# A minibinder against a bacterial polymerase beta nucleotidyltransferase domain-containing protein

Target sequence: MTEEVLESIAQRIARAFQPEKVILFGSYASGMPTPDSDVDILVIMETALRPPERDLIVSDLFRPRPCPMDILVYTPQEVQEQLRKRDPFIAEVLRTGRVLYAQK

Starting binder, 70 residues: SPLSPKEKQEVTELVEKLMRKEGIPIDEKIVEDVIFYIEHRSPMKLYLYMKMEGFTDEDVLEVFEKFLNN

The predicted pose of the binder on its target:
């Protein structure tokens, strides 16, 4: 998986959805991917869609998929609520993830 | 893979039981979302979704055991 592919993924998301942030996490962010690893991406953006609907619109953007990938979409409010509740998943993504795109 | 109407009723009954246990107001949309993640065989997203809605790890394991254990 090249840096060029990761940047291309982030740019497509940025152009399509104008997110607040696109964050790479998981094995590709830590530098220990295997051939079977997915590219794990957190997209933080405003949306009124329920989580399953978010999955569908993101899946449509990557038809066909450039690589095995999992994309999660949280709203800024959901991120803040999970941090307030001390949820370990979101905190770990923000602490160790690699920001591929941020507004401004 | 689509769930049969009987399987959807079984998911509904389990998820509503778990919602009552955890003090989560009964919400048909949460049940529909859980069904979606089961049908799409998305265990990581199901786990994260249920945790965000207030379910415990034990609740998630119960759903996995009954509906995603092959």

All structures and binding effects described here are computed, and none has been measured.

## Binder helix 3 and the target's strands

The L48I replacement is predicted to weaken binding greatly relative to the starting design, which serves as the template. Leu48, in binder helix 3, packs against target Leu72 and Phe89, whereas the mutant has no reliably modelled binding arrangement. Isoleucine is just as hydrophobic but branches closer to the backbone, so this site probably depends on side-chain shape.

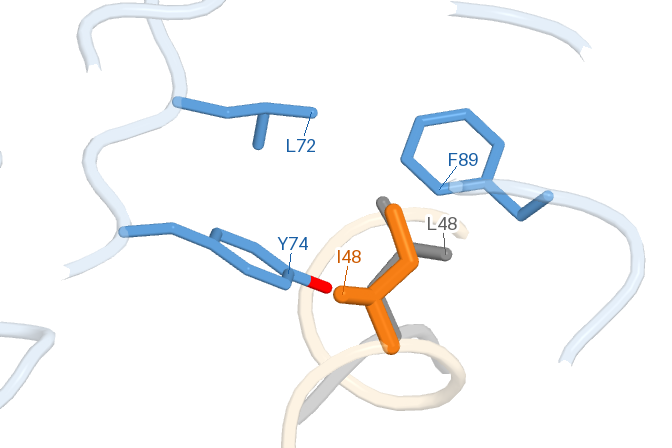
L48I near target Leu72, Tyr74 and Phe89, with the old side chain in gray, the new one in orange and target residues in blue. Each close-up shows one of several predicted models, with close polar atoms joined by dashes; some don't hold up in repeat predictions, and the text doesn't count them.

With M52F, predicted affinity is lower. Met52, one turn farther along helix 3, lies against target Tyr74 and Glu78. Phenylalanine keeps Glu78 and reaches Gln82 but loses Tyr74, and a new salt bridge from binder Lys45 to target Asp70 does not compensate. A flexible methionine may fit against the tyrosine more easily than a rigid ring can.

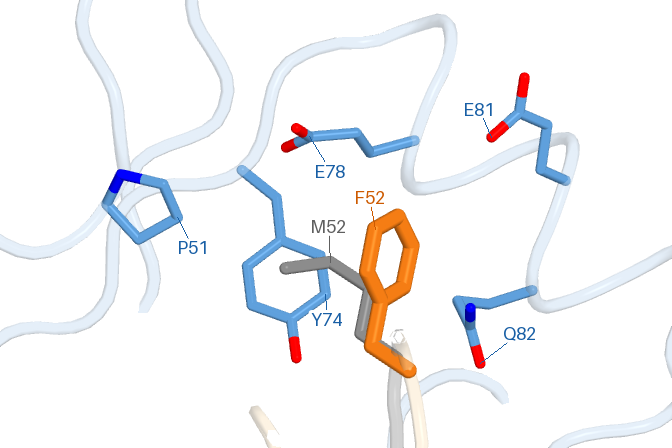
M52F beside target Tyr74, Glu78 and Gln82.

The double mutant L48W/M52T is computed to be strongly unfavorable. Its placement on the target is uncertain, so the new side chains cannot be assigned contacts. Tryptophan may be too bulky for the leucine's site at target Leu72 and Phe89, and threonine too short to reach target Tyr74, but their effects cannot be separated.

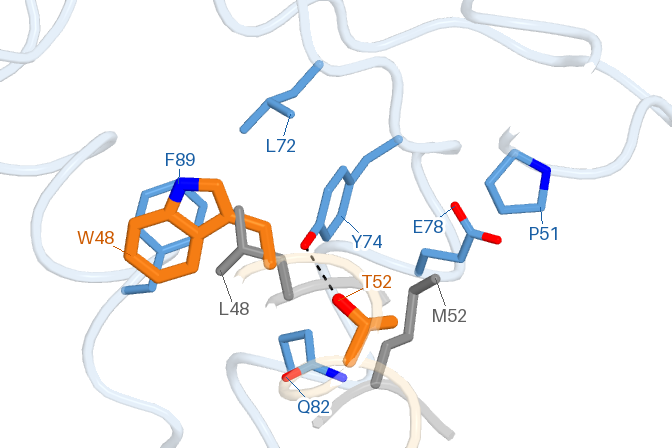
L48W and M52T with target Leu72, Tyr74, Glu78 and Phe89.

Y49W is predicted to strengthen binding. In helix 3 of the template, Tyr49 hydrogen-bonds to target Arg50 and rests on Pro51. Tryptophan gives up that bond, keeps Pro51 and extends to target Leu72, Tyr74 and Glu78. Its broader ring appears to cover enough additional surface to outweigh the lost polar contact.

Neighboring contacts also shift. Binder Tyr37 now packs on target Pro51 and hydrogen-bonds to its backbone and to Asp55, while binder Lys45 loses its packing on target Leu72. This mutant becomes the template.

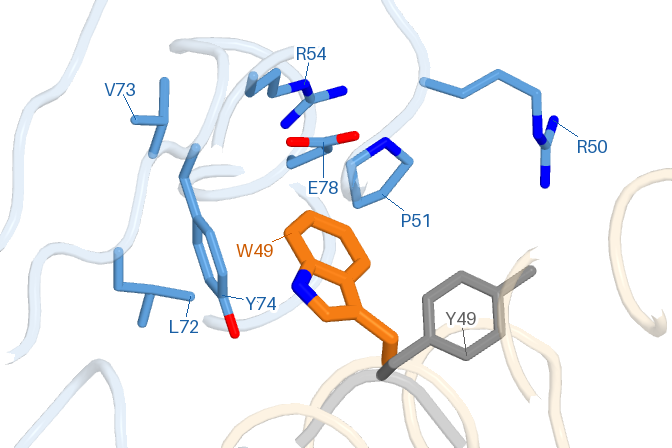
Y49W among target Arg50, Pro51, Leu72, Tyr74 and Glu78.

Predicted affinity is much lower for K45N. Lys45, in binder helix 3, packs against target Asp55, forms a salt bridge with it and hydrogen-bonds to the backbone of target Ile71. The mutant yields no dependable model of the complex. Asparagine is shorter and uncharged, so it probably cannot both satisfy the acidic side chain and reach the strand's backbone.

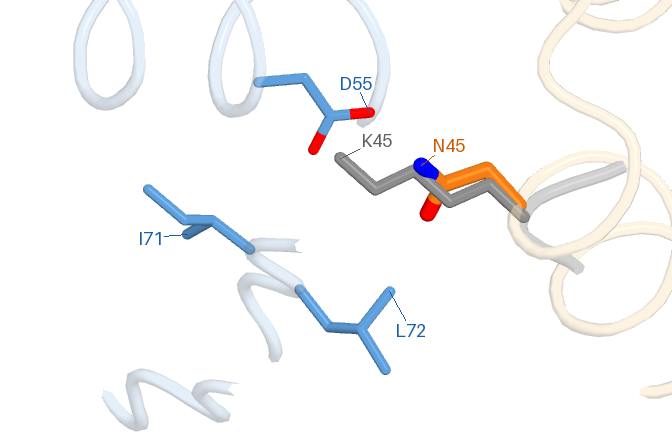
K45N near target Asp55, Ile71 and Leu72.

## Binder helix 2 and the adjoining face of helix 3

Together, Y37W and K51R are computed to be favorable. Trp37, in binder helix 2, keeps the tyrosine's packing on target Pro51, Pro52 and Asp55 but lacks its hydrogen bonds. In helix 3, Lys51 has no consistent contact with the target, and Arg51 only grazes target Asp87.

Proline rings offer a good surface for aromatic side chains, and a larger ring may use it better. The contacts alone do not explain the gain, however, and neither replacement is tested separately. Both are carried into the template.

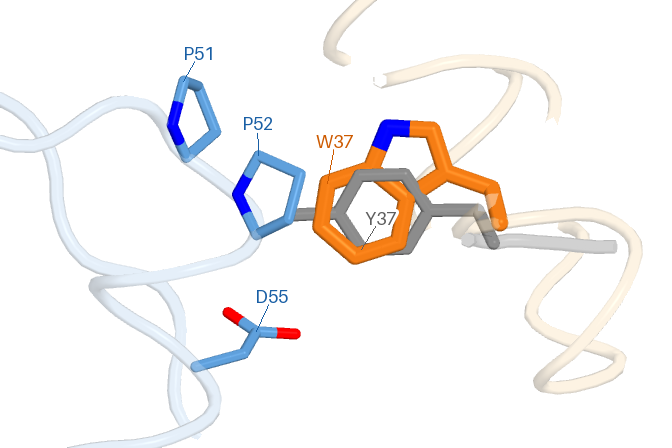
Y37W against target Pro51, Pro52 and Asp55.

The H40L/M44R mutant has higher predicted affinity. In binder helix 2, His40 makes no persistent target contact, and Leu40 merely brushes target Asp55. The change in helix 3 is more extensive: Met44 has only marginal contact with target Asp70, whereas Arg44 forms salt bridges with target Asp40 and Asp70 and packs against Phe25.

A long, positively charged side chain suits these acidic strand residues and plausibly contributes, although its share is not isolated. Binder Lys45 no longer packs on target Asp55, nor binder Trp49 on target Leu72. The template now includes both replacements.

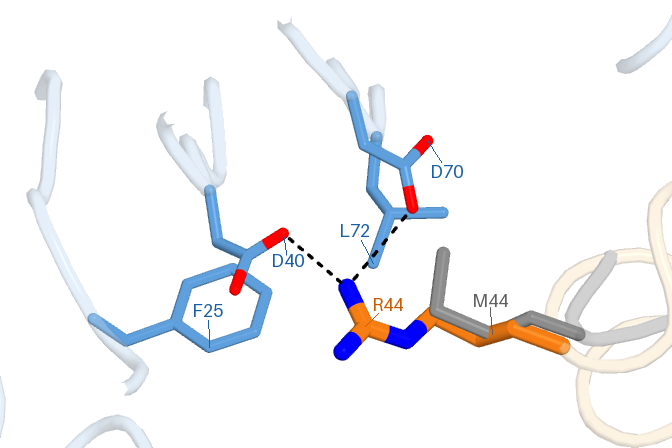
M44R with target Phe25, Asp40 and Asp70.

Restoring the original residues through L40H and W49Y is predicted to weaken binding. His40 loses the leucine's faint contact with target Asp55. Tyr49 recovers its hydrogen bond to target Arg50 and keeps Pro51, but no longer covers Tyr74 or Glu78. Binder Lys45 regains its packing on target Asp55. The result agrees with the earlier preference for tryptophan at position 49, though the histidine may also matter.

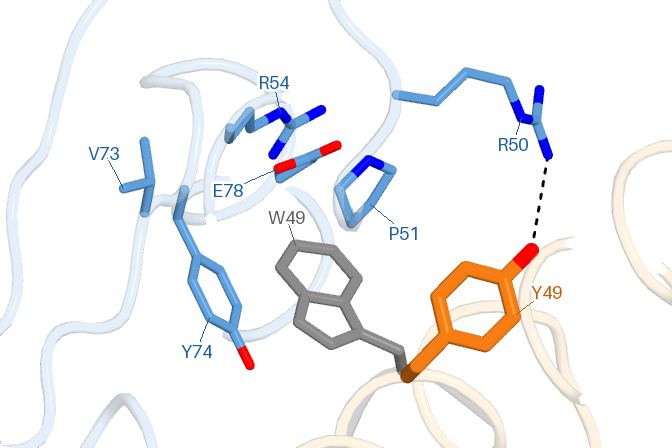
W49Y near target Arg50, Pro51, Tyr74 and Glu78.

K29W combined with F36I, both in binder helix 2, is computed to be unfavorable. Lys29 packs against target Arg50 and makes a backbone hydrogen bond with it, and tryptophan retains only the packing. Phe36 spans target Pro52, Asp55 and Leu56, whereas the smaller isoleucine reaches only Pro52. Either the missing bond or the reduced coverage of the target helix could account for the decline.

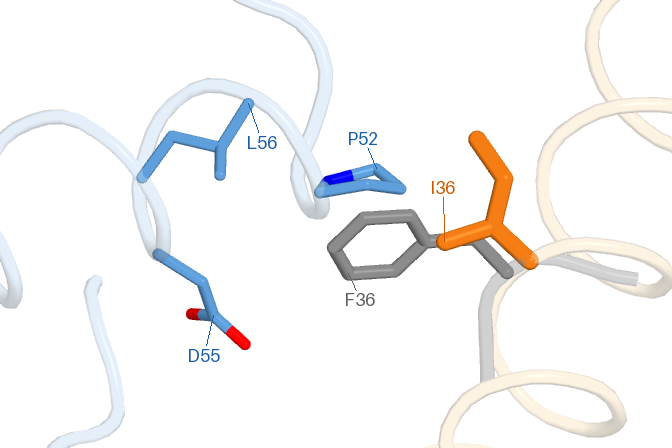
F36I beside target Pro52, Asp55 and Leu56.

For D33L with M52T, predicted affinity is far lower. In the template, Asp33 of helix 2 forms a salt bridge with target Arg50 and packs on Pro52, while binder Met52 contacts target Tyr74, Glu78 and Gln82. The mutant cannot be positioned with confidence. Leucine removes the charge that complements Arg50, and threonine lacks methionine's reach. M52T also occurs in an earlier, strongly unfavorable pair, which casts suspicion on it without establishing it as the cause.

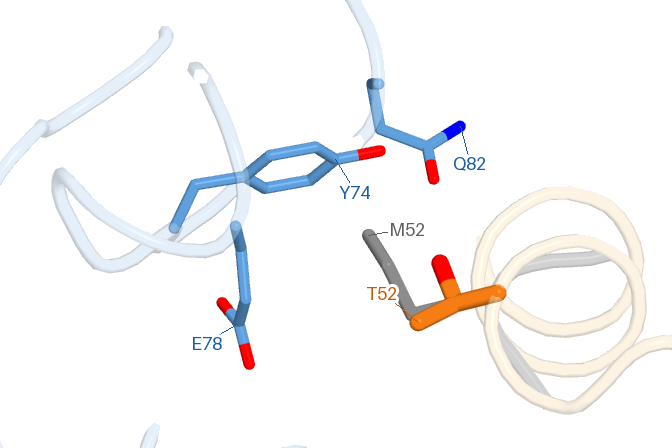
M52T, laid onto the earlier design's pose, with target Tyr74, Glu78 and Gln82.

The F36Y/W49Y mutant is predicted to bind more weakly than the template. Tyr36 preserves the phenylalanine's packing on target Pro52, Asp55 and Leu56 and adds a hydrogen bond to Asp55. Tyr49 again trades contact with target Tyr74 and Glu78 for a hydrogen bond to Arg50, and binder Met52 loses target Gln82. The added polar contacts apparently do not repay the lost packing.

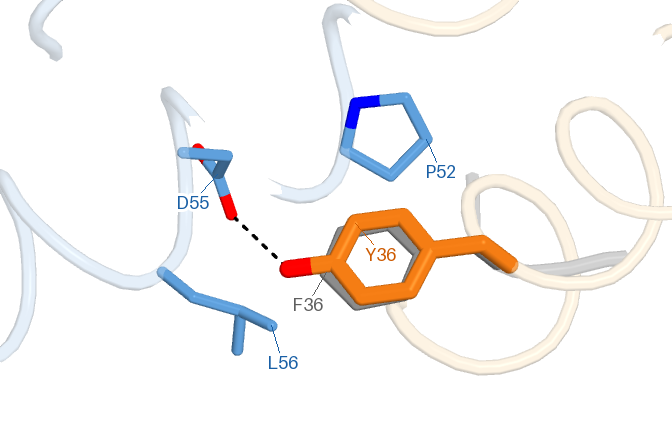
F36Y with target Pro52, Asp55 and Leu56.

Pairing W37L with L48Y is predicted to weaken binding severely. No trustworthy bound arrangement emerges. Leucine offers less surface than binder Trp37 presents to target Pro51, Pro52 and Asp55, while tyrosine puts a larger, partly polar ring where binder Leu48 meets target Leu72 and Phe89. Either could disturb the fit, although the earlier isoleucine mutant already suggests that position 48 is sensitive to shape.

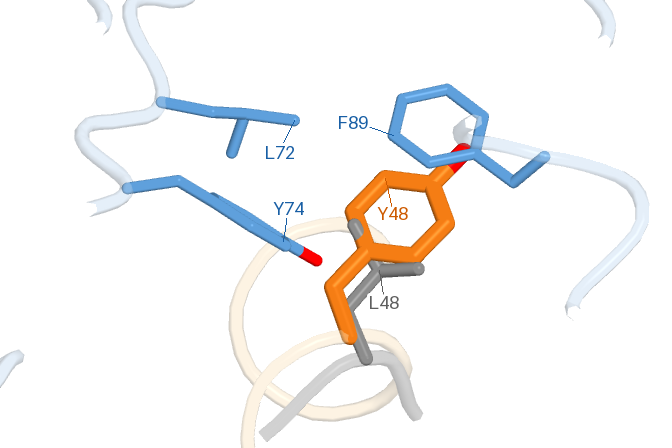
L48Y near target Leu72, Tyr74 and Phe89.

On its own, F36Y leaves predicted affinity essentially unchanged, and the template keeps Phe36. The tyrosine ring covers the same target residues, Pro52, Asp55 and Leu56, and hydrogen-bonds to Asp55. That bond may only offset the cost of removing water from the polar groups. This result points to W49Y as the likely source of the loss in the F36Y/W49Y mutant.

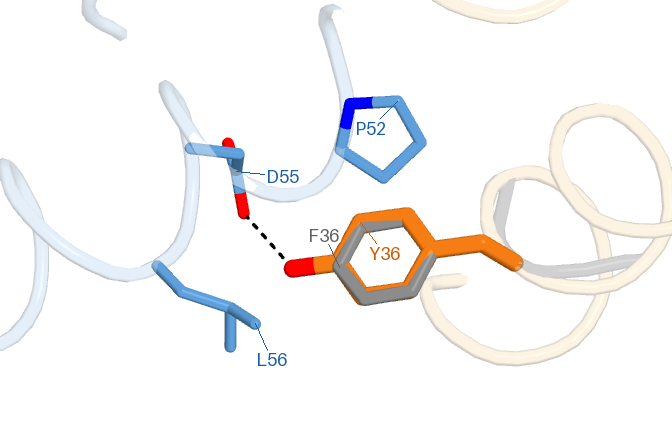
F36Y against target Pro52, Asp55 and Leu56.

## Basic and hydrophobic side chains of helix 3

R44Y together with W49M is computed to be highly unfavorable. The model does not settle on a credible complex. Tyrosine cannot reproduce the salt bridges from binder Arg44 to target Asp40 and Asp70. Methionine lacks the broad ring with which binder Trp49 covers target Pro51, Tyr74 and Glu78. Both changes are plausible causes, and their contributions remain unresolved.

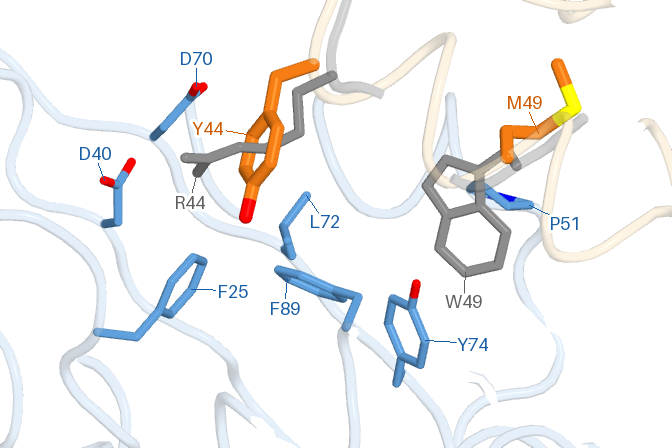
R44Y and W49M with target Phe25, Asp40, Pro51, Asp70 and Tyr74.

Predicted affinity is lower when K45H accompanies M52F. In the current template, Lys45 forms salt bridges with target Asp55 and Asp70, hydrogen-bonds to the Ile71 backbone and packs on Leu72. Histidine, which is shorter and mostly neutral, keeps the hydrogen bond and packing but loses the salt bridges.

Binder Phe52 again loses target Tyr74, while keeping Glu78 and Gln82 and adding a backbone hydrogen bond with Lys85. Binder Arg44 gains packing on target Leu72. Because M52F alone is unfavorable in an earlier template, the cost of the histidine is uncertain.

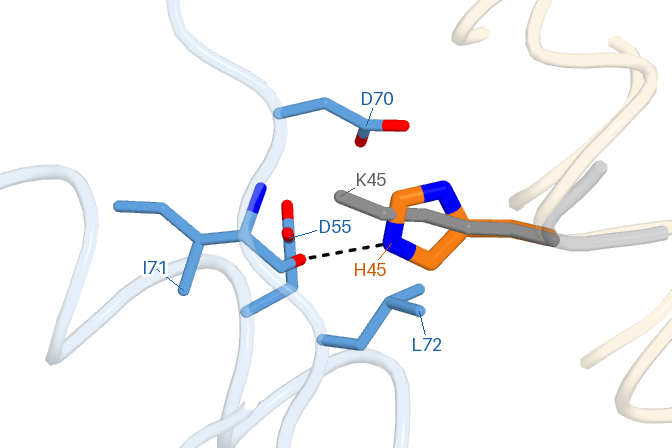
K45H among target Asp55, Asp70, Ile71 and Leu72.

The L48R/W49H mutant is predicted to bind far more weakly. Arg48 still packs on target Leu72 and Phe89, but places a charge against these nonpolar side chains. His49 retains only target Pro51, losing Tyr74 and Glu78.

Nearby, binder Arg44 gains a salt bridge with target Asp38 but leaves Phe25, and binder Lys45 exchanges packing on target Leu72 for Asp55. Binder Met52 loses target Gln82. A poorly accommodated charge and a smaller ring may both contribute to the decline.

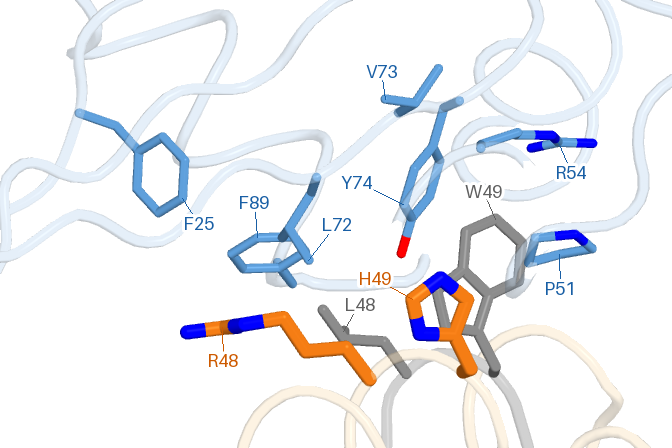
L48R and W49H with target Pro51, Leu72, Tyr74 and Phe89.

## The complete interface

The best design carries Y37W, H40L, M44R, Y49W and K51R. Its predicted affinity is much higher than that of the starting design, and its interface is modelled with confidence.

Final binder: SPLSPKEKQEVTELVEKLMRKEGIPIDEKIVEDVIFWIELRSPRKLYLWMRMEGFTDEDVLEVFEKFLNN

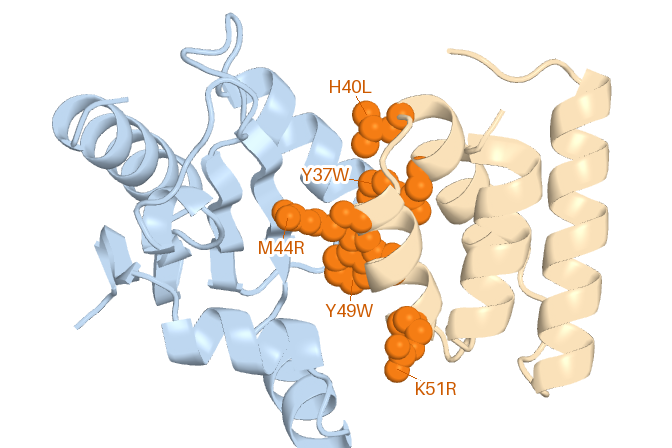
The whole final complex, with the target in pale blue, the binder in pale orange and side chains that differ from the start as orange spheres.

On binder helix 3, the predictions favor leucine at position 48 against target Leu72 and Phe89, tryptophan at 49 across target Pro51, Tyr74 and Glu78, and flexible methionine at 52 against target Tyr74, Glu78 and Gln82. They also favor long, basic side chains facing the target's aspartates: Lys45 for Asp55 and Asp70, and Arg44, tested only in paired replacements, for Asp40 and Asp70.

On binder helix 2, the favored design places aromatic rings over the target helix that runs through Pro51, Pro52, Asp55 and Leu56, with tryptophan at position 37 and either phenylalanine or tyrosine at 36. Binder Lys29 and the acidic Asp33 engage target Arg50. Support for positions 29, 33 and 37 comes only from double mutants, and binder Leu40 and Arg51 make little contact.

The predictions argue most directly against isoleucine at binder position 48, a short neutral residue at 45, phenylalanine at 52 and a smaller ring at 49. Paired replacements also caution against bulk or charge at 48, threonine at 52 and loss of charge at 33 or 44. On this target, they favor preserving close packing and complementary charges over adding a hydrogen bond at their expense.